# Mutating a nanobody against AMP-dependent synthetase and ligase

The target, AMP-dependent synthetase and ligase from Enterobacteriaceae: MESLPGRKKDIIVRGGENISSREVEDILLQHPKIHDACVVAMPDERLGERSCAYVVLKAPHHSLSLEEVVAFFSRKRVAKYKYPEHIVVIEKLPRTASGKIQKFLLRKDIMRRLTQDVCE

The starting nanobody, numbered sequentially rather than by an antibody scheme: DVQLVESGGGLVQAGGSLRLSCAASGFTSGNSLQYWGRQAPGKGREWVSGINTADDITAYASSVKGRFTISRDNAKNTLYLQMNNLKPEDTALYYCARLKNFSSREFYWGQGTQVTVSS

Structure prediction before any mutation:
């Protein structure tokens, strides 16, 4: 089975499986708590990459856990390898003046979040 | 057994340059999150620079941005830190780290290489 061609930053390769970040984003946007979403790759030694979802919630005082997202994807009968494996709730996604999401800033941010805890 | 071994440290005058290496052995050639940290005498550890080897996205601490460059040679399984325009406050033990377990945020660590910048 051939994978569809796509832009490098729109495809997450997890254990040899291709994940469309756009497909996952579209599913996330169906969640009643989520206003905006962007999915980026995280590196992983065993799988190559894992998916990380940046989400903006409809109400700023709400929370959303990974467990809630997994349950939502399960109810939608999404293939398990497509599930986000990390959730970051932020106030807004970084965008250009034209409205394009600057995914490279989110990839830098997840790298920093995973590495900058150098205390033990 | 996996191993990370830093080298390239030493004594250098302010304004000088050094290139650190972090040789990895025992790893598969998988994509990973890797970074350089440093620890000055009597201070806590400081994150310096990170790289995602899957797409070569890099990031730098504000204190080193514009002076330090992180890079990797896939053929040699080696991570580098090019340090230019060194300052006395860059004096520290420099170590590399490589992500071991994403969920627990565990890292493999090297033992470090000493960089000393004299005024």
């Amino acid at each position: 089975m051939e994978s569809l061609p796509g832009r490098k930053k729109d495809i997450i390769v997890r254990g040899g499986e291709n994940i469309s970040s756009r497909e996952v984003e579209d599913i996330l946007l169906q969640h009643p708590k989520i206003h905006d979403a962007c999915v980026v790759a995280m590196p992983d030694e065993r799988l190559g990459e894992r998916s990380c979802a940046y989400v903006v919630l409809k109400a700023p005082h709400h929370s959303l856990s990974l467990e809630e997202v997994v349950a939502f994807f399960s109810r939608k009968r999404v293939a398990k390898y497509k599930y986000p494996e990390h959730i970051v709730v932020i106030e807004k996604l970084p965008r250009t003046a034209s409205g394009k999401i600057q995914k490279f800033l989110l990839r830098k941010d997840i790298m920093r979040r995973l590495t900058q805890d150098v205390c033990e | 057994d996996v191993q990370l071994v830093e080298s390239g440290g030493g004594l250098v005058q302010a304004g000088g340059s050094l290139r650190l290496s972090c040789a990895a052995s025992g790893f598969t050639s998988g994509n990973s999150l890797q970074y350089w940290g440093r620890q000055a005498p009597g201070k806590g550890r400081e994150w310096v620079s990170g790289i995602n080897t899957a797409d070569d996205i890099t990031a730098y601490a504000s204190s080193v941005k514009g002076r330090f460059t992180i890079s990797r040679d896939n053929a040699k399984n080696t991570l580098y830190l090019q340090m230019n325009n060194l300052k006395p406050e860059d004096t520290a033990l420099y170590y590399c780290a490589r992500l071991k377990n994403f969920s627990s945020r565990e890292f493999y660590w090297g033992q470090g290489t000493q960089v000393t910048v004299s005024s």

All structures and effects on binding here are computed, and none has been checked by experiment.

## Step 1: A54R

A54, in the binder's CDR2, has no lasting contact with the target. What happens when it becomes a long, positively charged arginine?

Result: The mutant is expected to be a stronger binder than the starting design and becomes the running best. R54 forms a salt bridge with target loop residue E49. Elsewhere, binder R45 hydrogen-bonds to the backbone of target C119, and binder W47 engages target E120, so the gain need not come from the salt bridge itself.

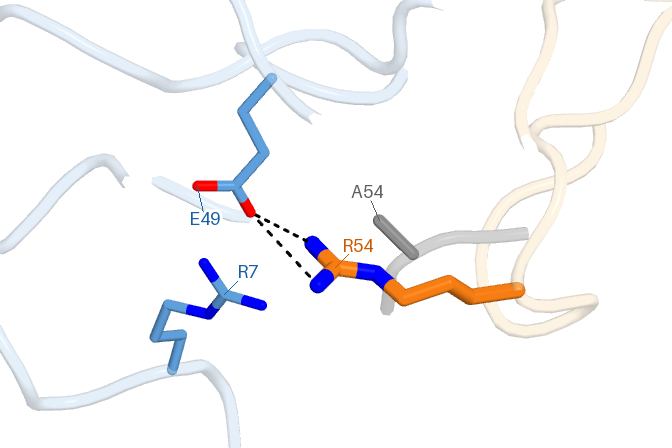
A54R beside target R7 and E49, with the old side chain in gray, the new one in orange and target residues in blue. The close-ups each come from a single predicted structure, whose polar contacts are dashed; a bond that most other predictions lack is treated as absent in the text.

## Step 2: N52W and I57P

In CDR2, N52 rests on target P43, and I57 lies against target F104 and K108. How do tryptophan at 52 and proline at 57 fare together?

Result: A weaker binder is expected, and neither mutation is kept. W52 spreads over target A41, M42, P43 and E49, but P57 only grazes target M111, and the framework contacts gained in step 1 disappear. Proline restricts the backbone and may be the costly change, though this pair cannot show that.

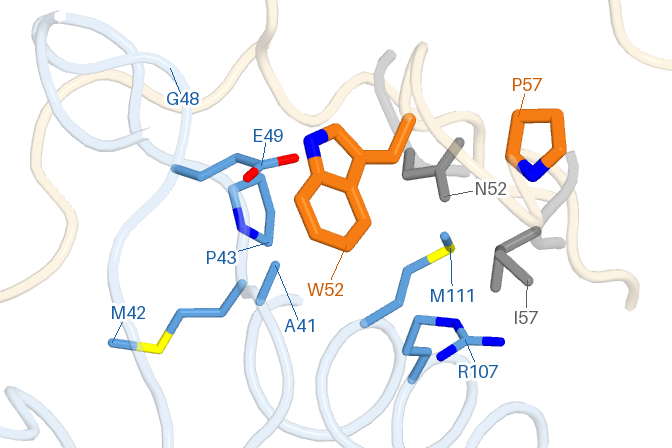
N52W and I57P with target A41, M42, P43, E49 and M111.

## Step 3: D56S and S103D

Neither D56 in CDR2 nor S103 in CDR3 touches the target consistently. What if the aspartate becomes serine and the serine becomes aspartate?

Result: This design is expected to be a stronger binder, and both mutations join the running best. S56 stays out of steady contact, while D103 makes a salt bridge with R50 on a target strand. Binder N31 also gains a hydrogen bond to the backbone of target G48, and binder R45 settles against target C119. The charge pair is a plausible cause, but D56S may contribute.

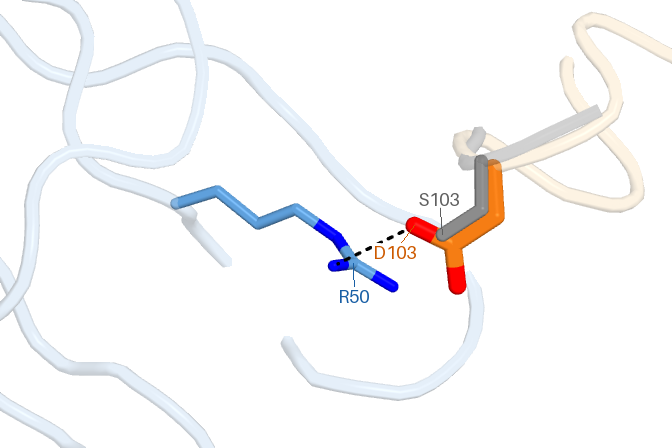
S103D next to target R50.

## Step 4: Y35M and G50W

Y35 in CDR1 sits against T115 and C119 of the target's C-terminal helix, and G50 in CDR2 hardly reaches target M111. What comes of methionine at 35 and tryptophan at 50?

Result: The pair is expected to make a weaker binder and is dropped. W50 meets target K108 and M111, but M35 only brushes target T115, and binder L33 loses that residue. The added bulk may shift the helix away from CDR1, or methionine may fill the tyrosine's place poorly.

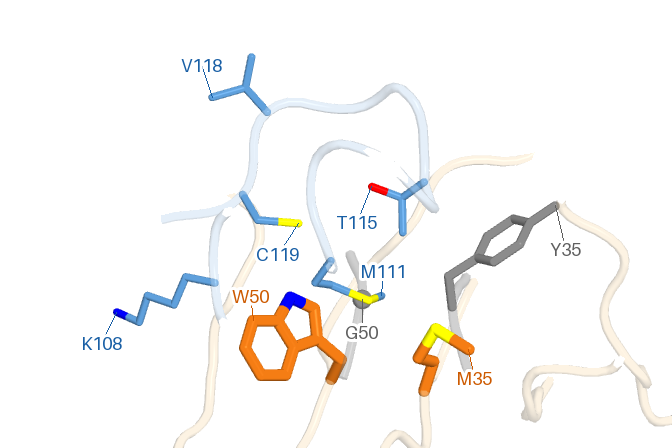
Y35M and G50W with target K108, M111, T115 and C119.

## Step 5: F27M and R105G

F27 in CDR1 grazes target E45, while R105 in CDR3 hydrogen-bonds to target H86 and leans on target L114. What do methionine at 27 and glycine at 105 do?

Result: They are expected to give a weaker binder, so the running best stands. M27 is as marginal as the phenylalanine. G105 gives up the arginine's contacts and only skims target V118, and binder W47 loses target E120. Removing the arginine probably costs more than new hydrogen bonds between binder S29 and target E45 return.

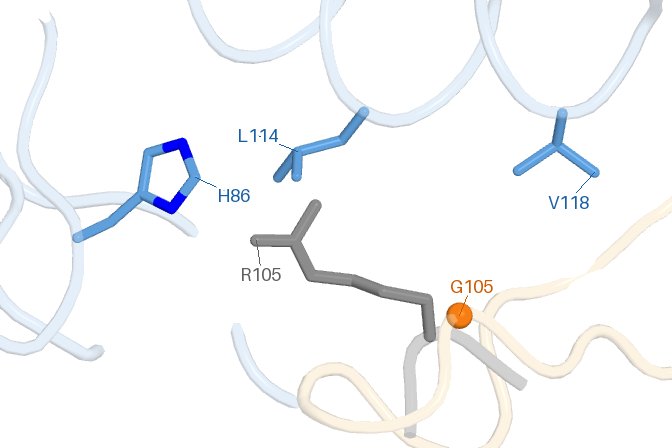
R105G with target H86, L114 and V118.

## Step 6: I57P

Binder I57 now lies against R107 and K108 on the target helix. What does proline do here on its own?

Result: The design is expected to be a much weaker binder and is set aside. P57 touches target F104 and R107 but leaves K108. Binder N31 and W47 also lose their links to target G48 and E120, respectively. Proline lacks a backbone NH and has little freedom, so it may distort CDR2 and alter how the nanobody sits.

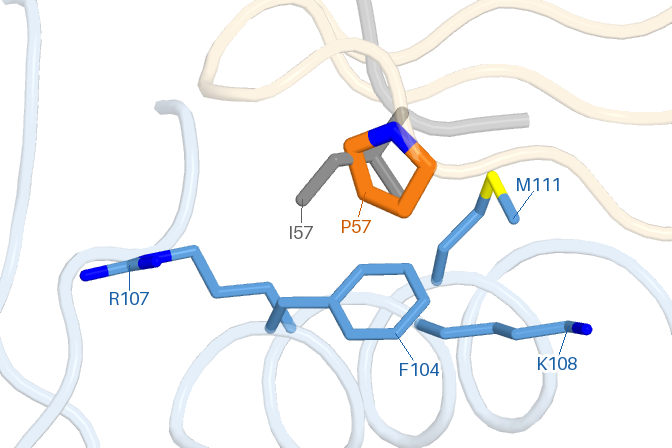
I57P with target F104, R107, K108 and M111.

## Step 7: L33T and D55E

L33 in CDR1 nestles among target P43, M111, L114 and T115, and D55 in CDR2 forms a salt bridge with target R107. What follows from threonine at 33 and glutamate at 55?

Result: A much weaker binder is expected, and both mutations are discarded. The complex can no longer be modeled reliably, so there are no new contacts to read. Threonine may be too short for this largely hydrophobic patch, or the longer glutamate may misplace the charge.

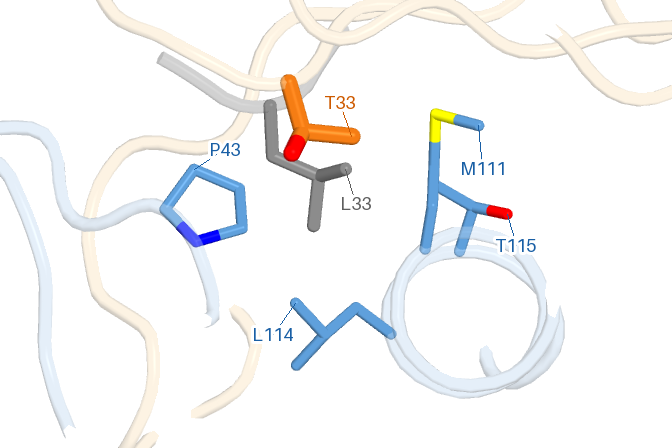
L33T with target P43, M111, L114 and T115.

## Step 8: R105K

Binder R105 hydrogen-bonds to target H86 and touches target L114. How does lysine, with the same charge, compare?

Result: The lysine version is expected to be a weaker binder, so arginine stays. K105 trades those partners for a salt bridge with target D117 and contact with target V118. This suggests that arginine's reach and hydrogen-bonding geometry matter beyond its positive charge.

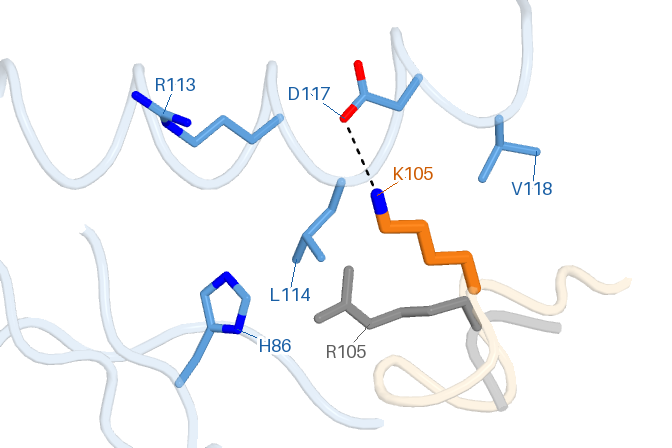
R105K with target H86, L114, D117 and V118.

## Step 9: R54G and T58L

In CDR2, R54 lies along target E49 and forms a salt bridge with it, while T58 only brushes target K108 and M111. What is the effect of glycine at 54 with leucine at 58?

Result: This combination is expected to be a much weaker binder and is not kept. G54 has no stable target contact, L58 remains peripheral, and binder W47 lets go of target E120. The lost salt bridge is conspicuous, but either mutation, or their combination, could be responsible.

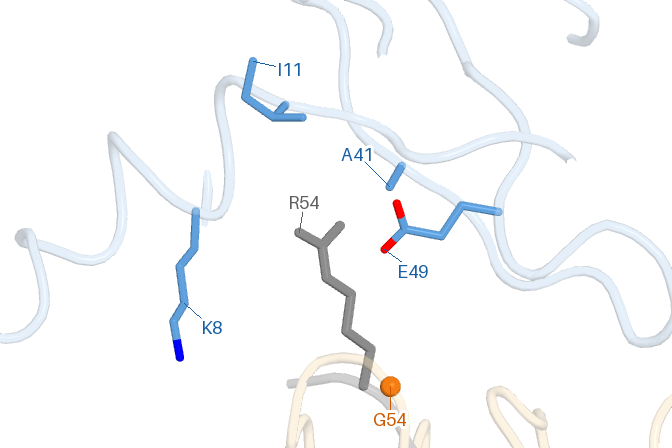
R54G with target K8, I11, A41 and E49.

## Step 10: R54G

What if binder R54, the partner of target E49, becomes glycine while T58 is left alone?

Result: The mutant is expected to be about as strong a binder, and the running best keeps R54. G54 loses the salt bridge and merely grazes target K9, while binder F102 and R105 pick up target H86 and V118, respectively. The bridge therefore looks dispensable here. The drop in step 9 probably involves T58L, alone or with glycine, although the contacts at 58 do not explain it.

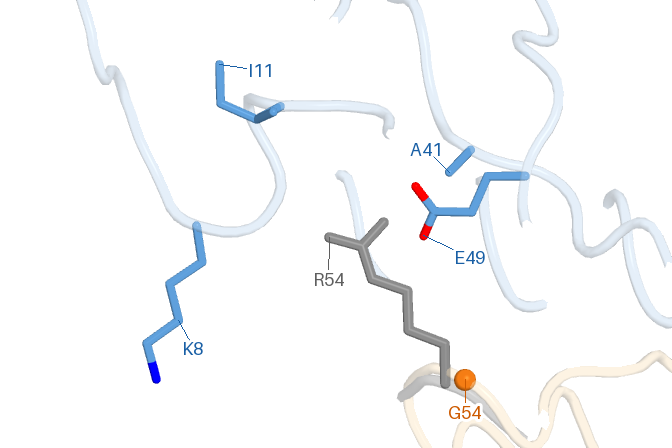
R54G alone, with target K8, I11, A41 and E49.

## Step 11: L33Q and A59E

Binder L33 touches target P43, M111, L114 and T115, and A59 in CDR2 touches target K108. What happens with polar glutamine at 33 and acidic glutamate at 59?

Result: A comparable binder is expected, and the running best is unchanged. Q33 holds only target P43 and M111. E59 forms salt bridges with target K108 and R112 and reaches M111, while binder W47 loses target R112. Gains may offset losses, or both mutations may be nearly neutral.

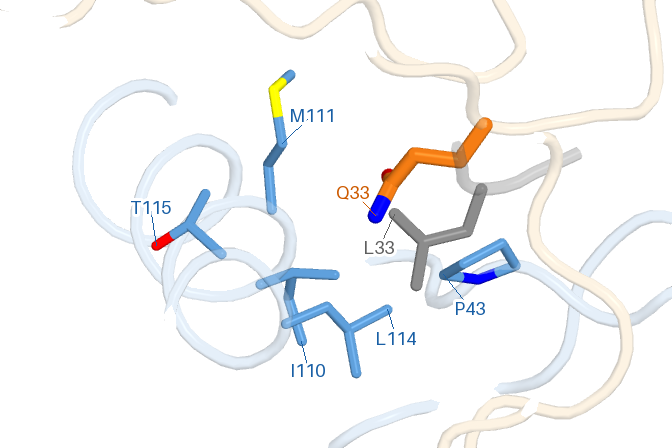
L33Q with target P43, M111, L114 and T115.

## Step 12: I51L and A59G

In CDR2, I51 scarcely meets target M111, and the methyl group of A59 rests on target K108. How do leucine at 51 and glycine at 59 fare?

Result: The design is expected to be a weaker binder and is dropped. L51 stays marginal, G59 only skims target K108 and M111, and binder W47 comes off target R112. Glycine may remove useful packing and loosen the backbone, though an internal effect of I51L is also possible.

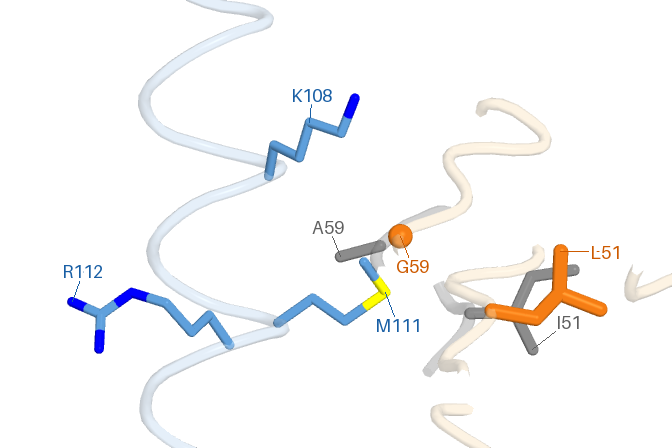
A59G and I51L with target K108, M111 and R112.

## Step 13: S29L and L33I

In CDR1, S29 has no regular target partner, while L33 spans target P43, M111, L114 and T115. What do leucine at 29 and isoleucine at 33 bring?

Result: Together they are expected to make a weaker binder, and neither is retained. L29 finds no steady contact, and I33 keeps target P43 and M111 but loses L114 and T115. Branching nearer the backbone may fit poorly. However, Q33 loses the same contacts in step 11 without a net penalty, so that loss may not be the whole explanation.

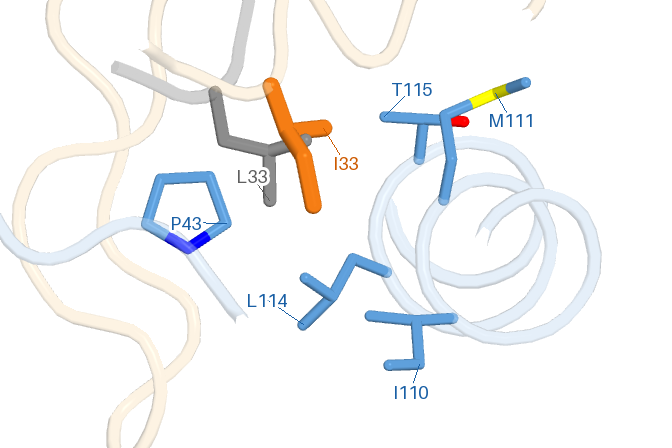
L33I with target P43, M111, L114 and T115.

## Step 14: Q34M and Y35L

Binder Q34 is at the edge of contact with target T115, and its neighbor Y35 presses on target T115 and C119. What if they become methionine and leucine?

Result: A stronger binder is expected, and both mutations enter the running best. M34 remains marginal, and L35 keeps the tyrosine's partners. Binder W109 gains target V118, while binder F107 loses target T115. A compact leucine may let the helix settle better, or methionine may improve the nanobody's own packing.

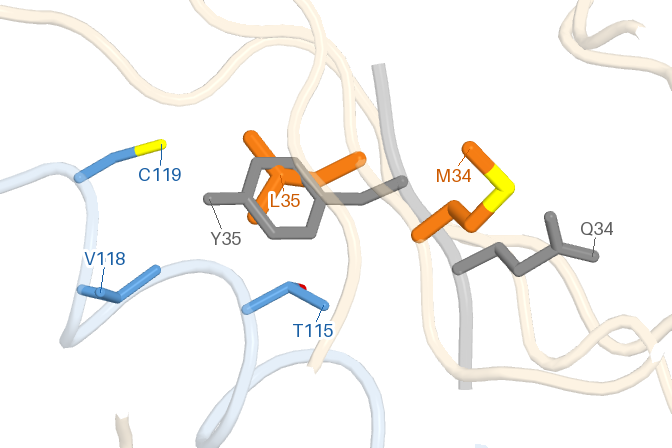
Y35L and Q34M with target T115, V118 and C119.

## Step 15: T58N and F102M

Binder T58 lightly touches target K108 and M111, and F102 in CDR3 lies on target M42 and R50. What changes with asparagine at 58 and methionine at 102?

Result: The variant is expected to be neither a stronger nor a weaker binder and is not adopted. N58 stays peripheral, and M102 covers target M42 and R50 while adding L114. A flexible hydrophobic side chain seems able to stand in for the ring.

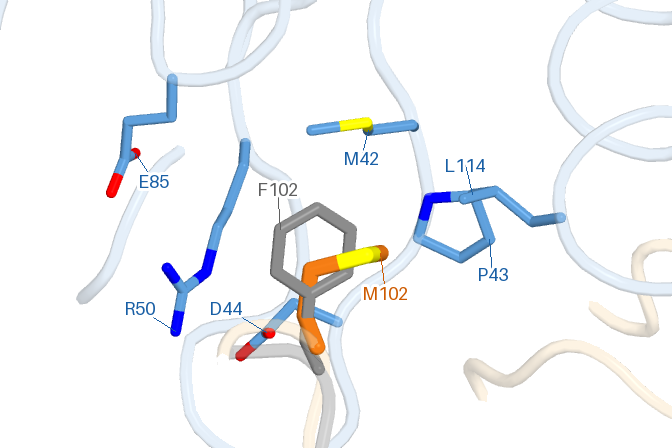
F102M with target M42, R50 and L114.

## Step 16: N52W and T58I

Binder N52 now touches target P43 and M111, while binder T58 skims target K108 and M111. How does tryptophan at 52 fare alongside isoleucine at 58?

Result: This design is expected to be a stronger binder and becomes the running best. W52 covers target A41, M42, P43 and E49, and binder N31 adds a hydrogen bond to the backbone of target D44. I58 still has little contact. The broad ring lying across the target strands is the likelier contributor, though it is not tested alone. With step 6, this points to proline as the problem in step 2.

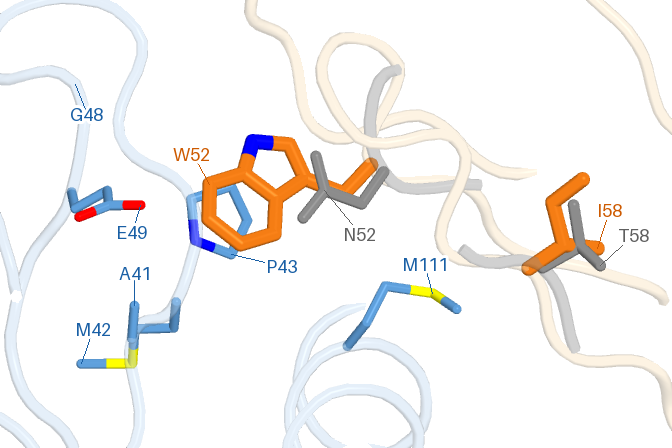
N52W and T58I with target A41, M42, P43, E49 and M111.

## Step 17: A59E and D103N

Binder A59 touches target K108, and binder D103 pairs with target R50 while sitting near the like-charged target E85. What follows from glutamate at 59 and neutral asparagine at 103?

Result: The pair is expected to give a much weaker binder and is rejected. E59 forms a salt bridge with target K108, but N103 only grazes target M42, R50 and E85. Binder N31 also loses its hydrogen bonds to the target backbone. Since A59E is tolerated in the setting of step 11, losing the charge at 103 is the more likely cause.

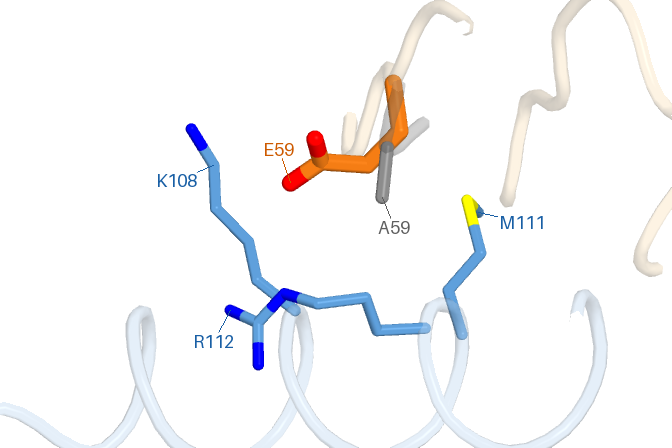
A59E with target K108, M111 and R112.

## Step 18: N31H and I57Q

N31 in CDR1 hydrogen-bonds to the backbone of target D44 and G48, and binder I57 rests on target R107 and K108. What do histidine at 31 and glutamine at 57 do?

Result: A much weaker binder is expected, so the running best holds. H31 loses those bonds and just brushes target E45, and Q57 keeps only target R107. Binder W47 also loses its hydrogen bonds to target T115 and E120. Histidine may fit the target backbone poorly, and glutamine may pack less well than isoleucine, but their shares cannot be separated.

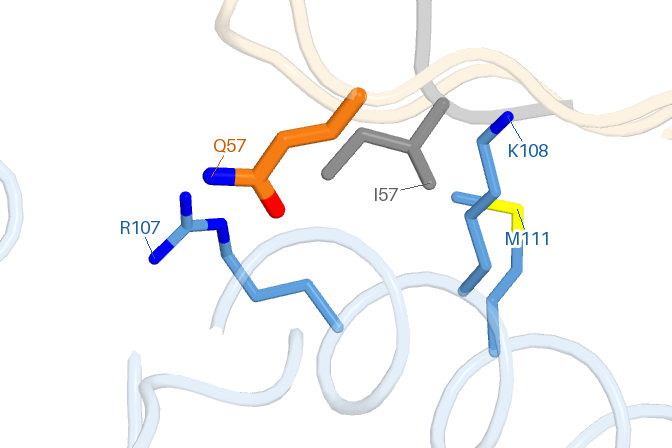
I57Q with target R107, K108 and M111.

## Step 19: R105H

Binder R105 hydrogen-bonds to target H86. How does histidine, a shorter side chain that can also form hydrogen bonds, fare in its place?

Result: The mutant is expected to be a much weaker binder, and arginine is retained. H105 hardly reaches target D117 and V118, and binder W47 loses target E120. Glycine, lysine and histidine all give up the bond to target H86, which suggests that it helps position CDR3.

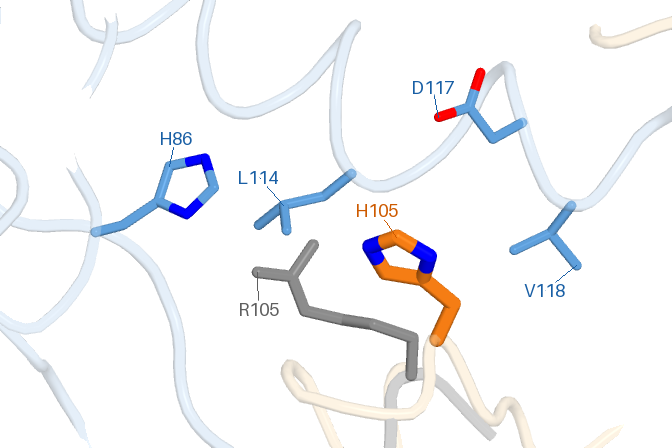
R105H with target H86, L114, D117 and V118.

## Which design comes out on top?

The design from step 16 is the overall best. It carries Q34M, Y35L, N52W, A54R, D56S, T58I and S103D, has a confidently modeled interface, and is expected to be a much stronger binder than the starting nanobody.

Its sequence: DVQLVESGGGLVQAGGSLRLSCAASGFTSGNSLMLWGRQAPGKGREWVSGIWTRDSIIAYASSVKGRFTISRDNAKNTLYLQMNNLKPEDTALYYCARLKNFDSREFYWGQGTQVTVSS

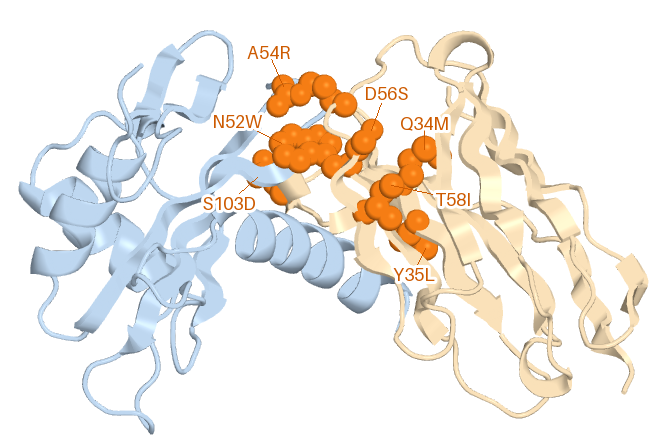
The final complex, with the target in pale blue, the binder in pale orange and side chains that differ from the start as orange spheres.

## What does this target want from a binder?

Along the target helix from R107 to C119, the predictions favor hydrophobic side chains. Binder L33 links that helix to target P43, L35 meets target T115 and C119, and I57 and A59 rest on target K108. The binder's framework contributes too: W47 runs along the helix to target E120, R45 holds target C119, and W109 touches target V118.

On the target's strands and loops, the favored binder has a broad aromatic at 52 over target A41 to P43, an asparagine at 31 for the target backbone, and phenylalanine or methionine at 102. It also has an aspartate at 103 facing target R50 and an arginine at 105 reaching target H86. Binder R98 pairs with target E45 but is never varied, and the salt bridge from binder R54 appears optional.

The predictions disfavor proline at binder position 57 and lysine or histidine at 105. With less certainty, because these come in pairs, they also disfavor threonine or isoleucine at 33, histidine at 31, tryptophan at 50, leucine at 58, glycine at 59 or 105, and removing the charge at 103. A new salt bridge alone is no assurance of stronger predicted binding, especially when existing contacts are lost to make it.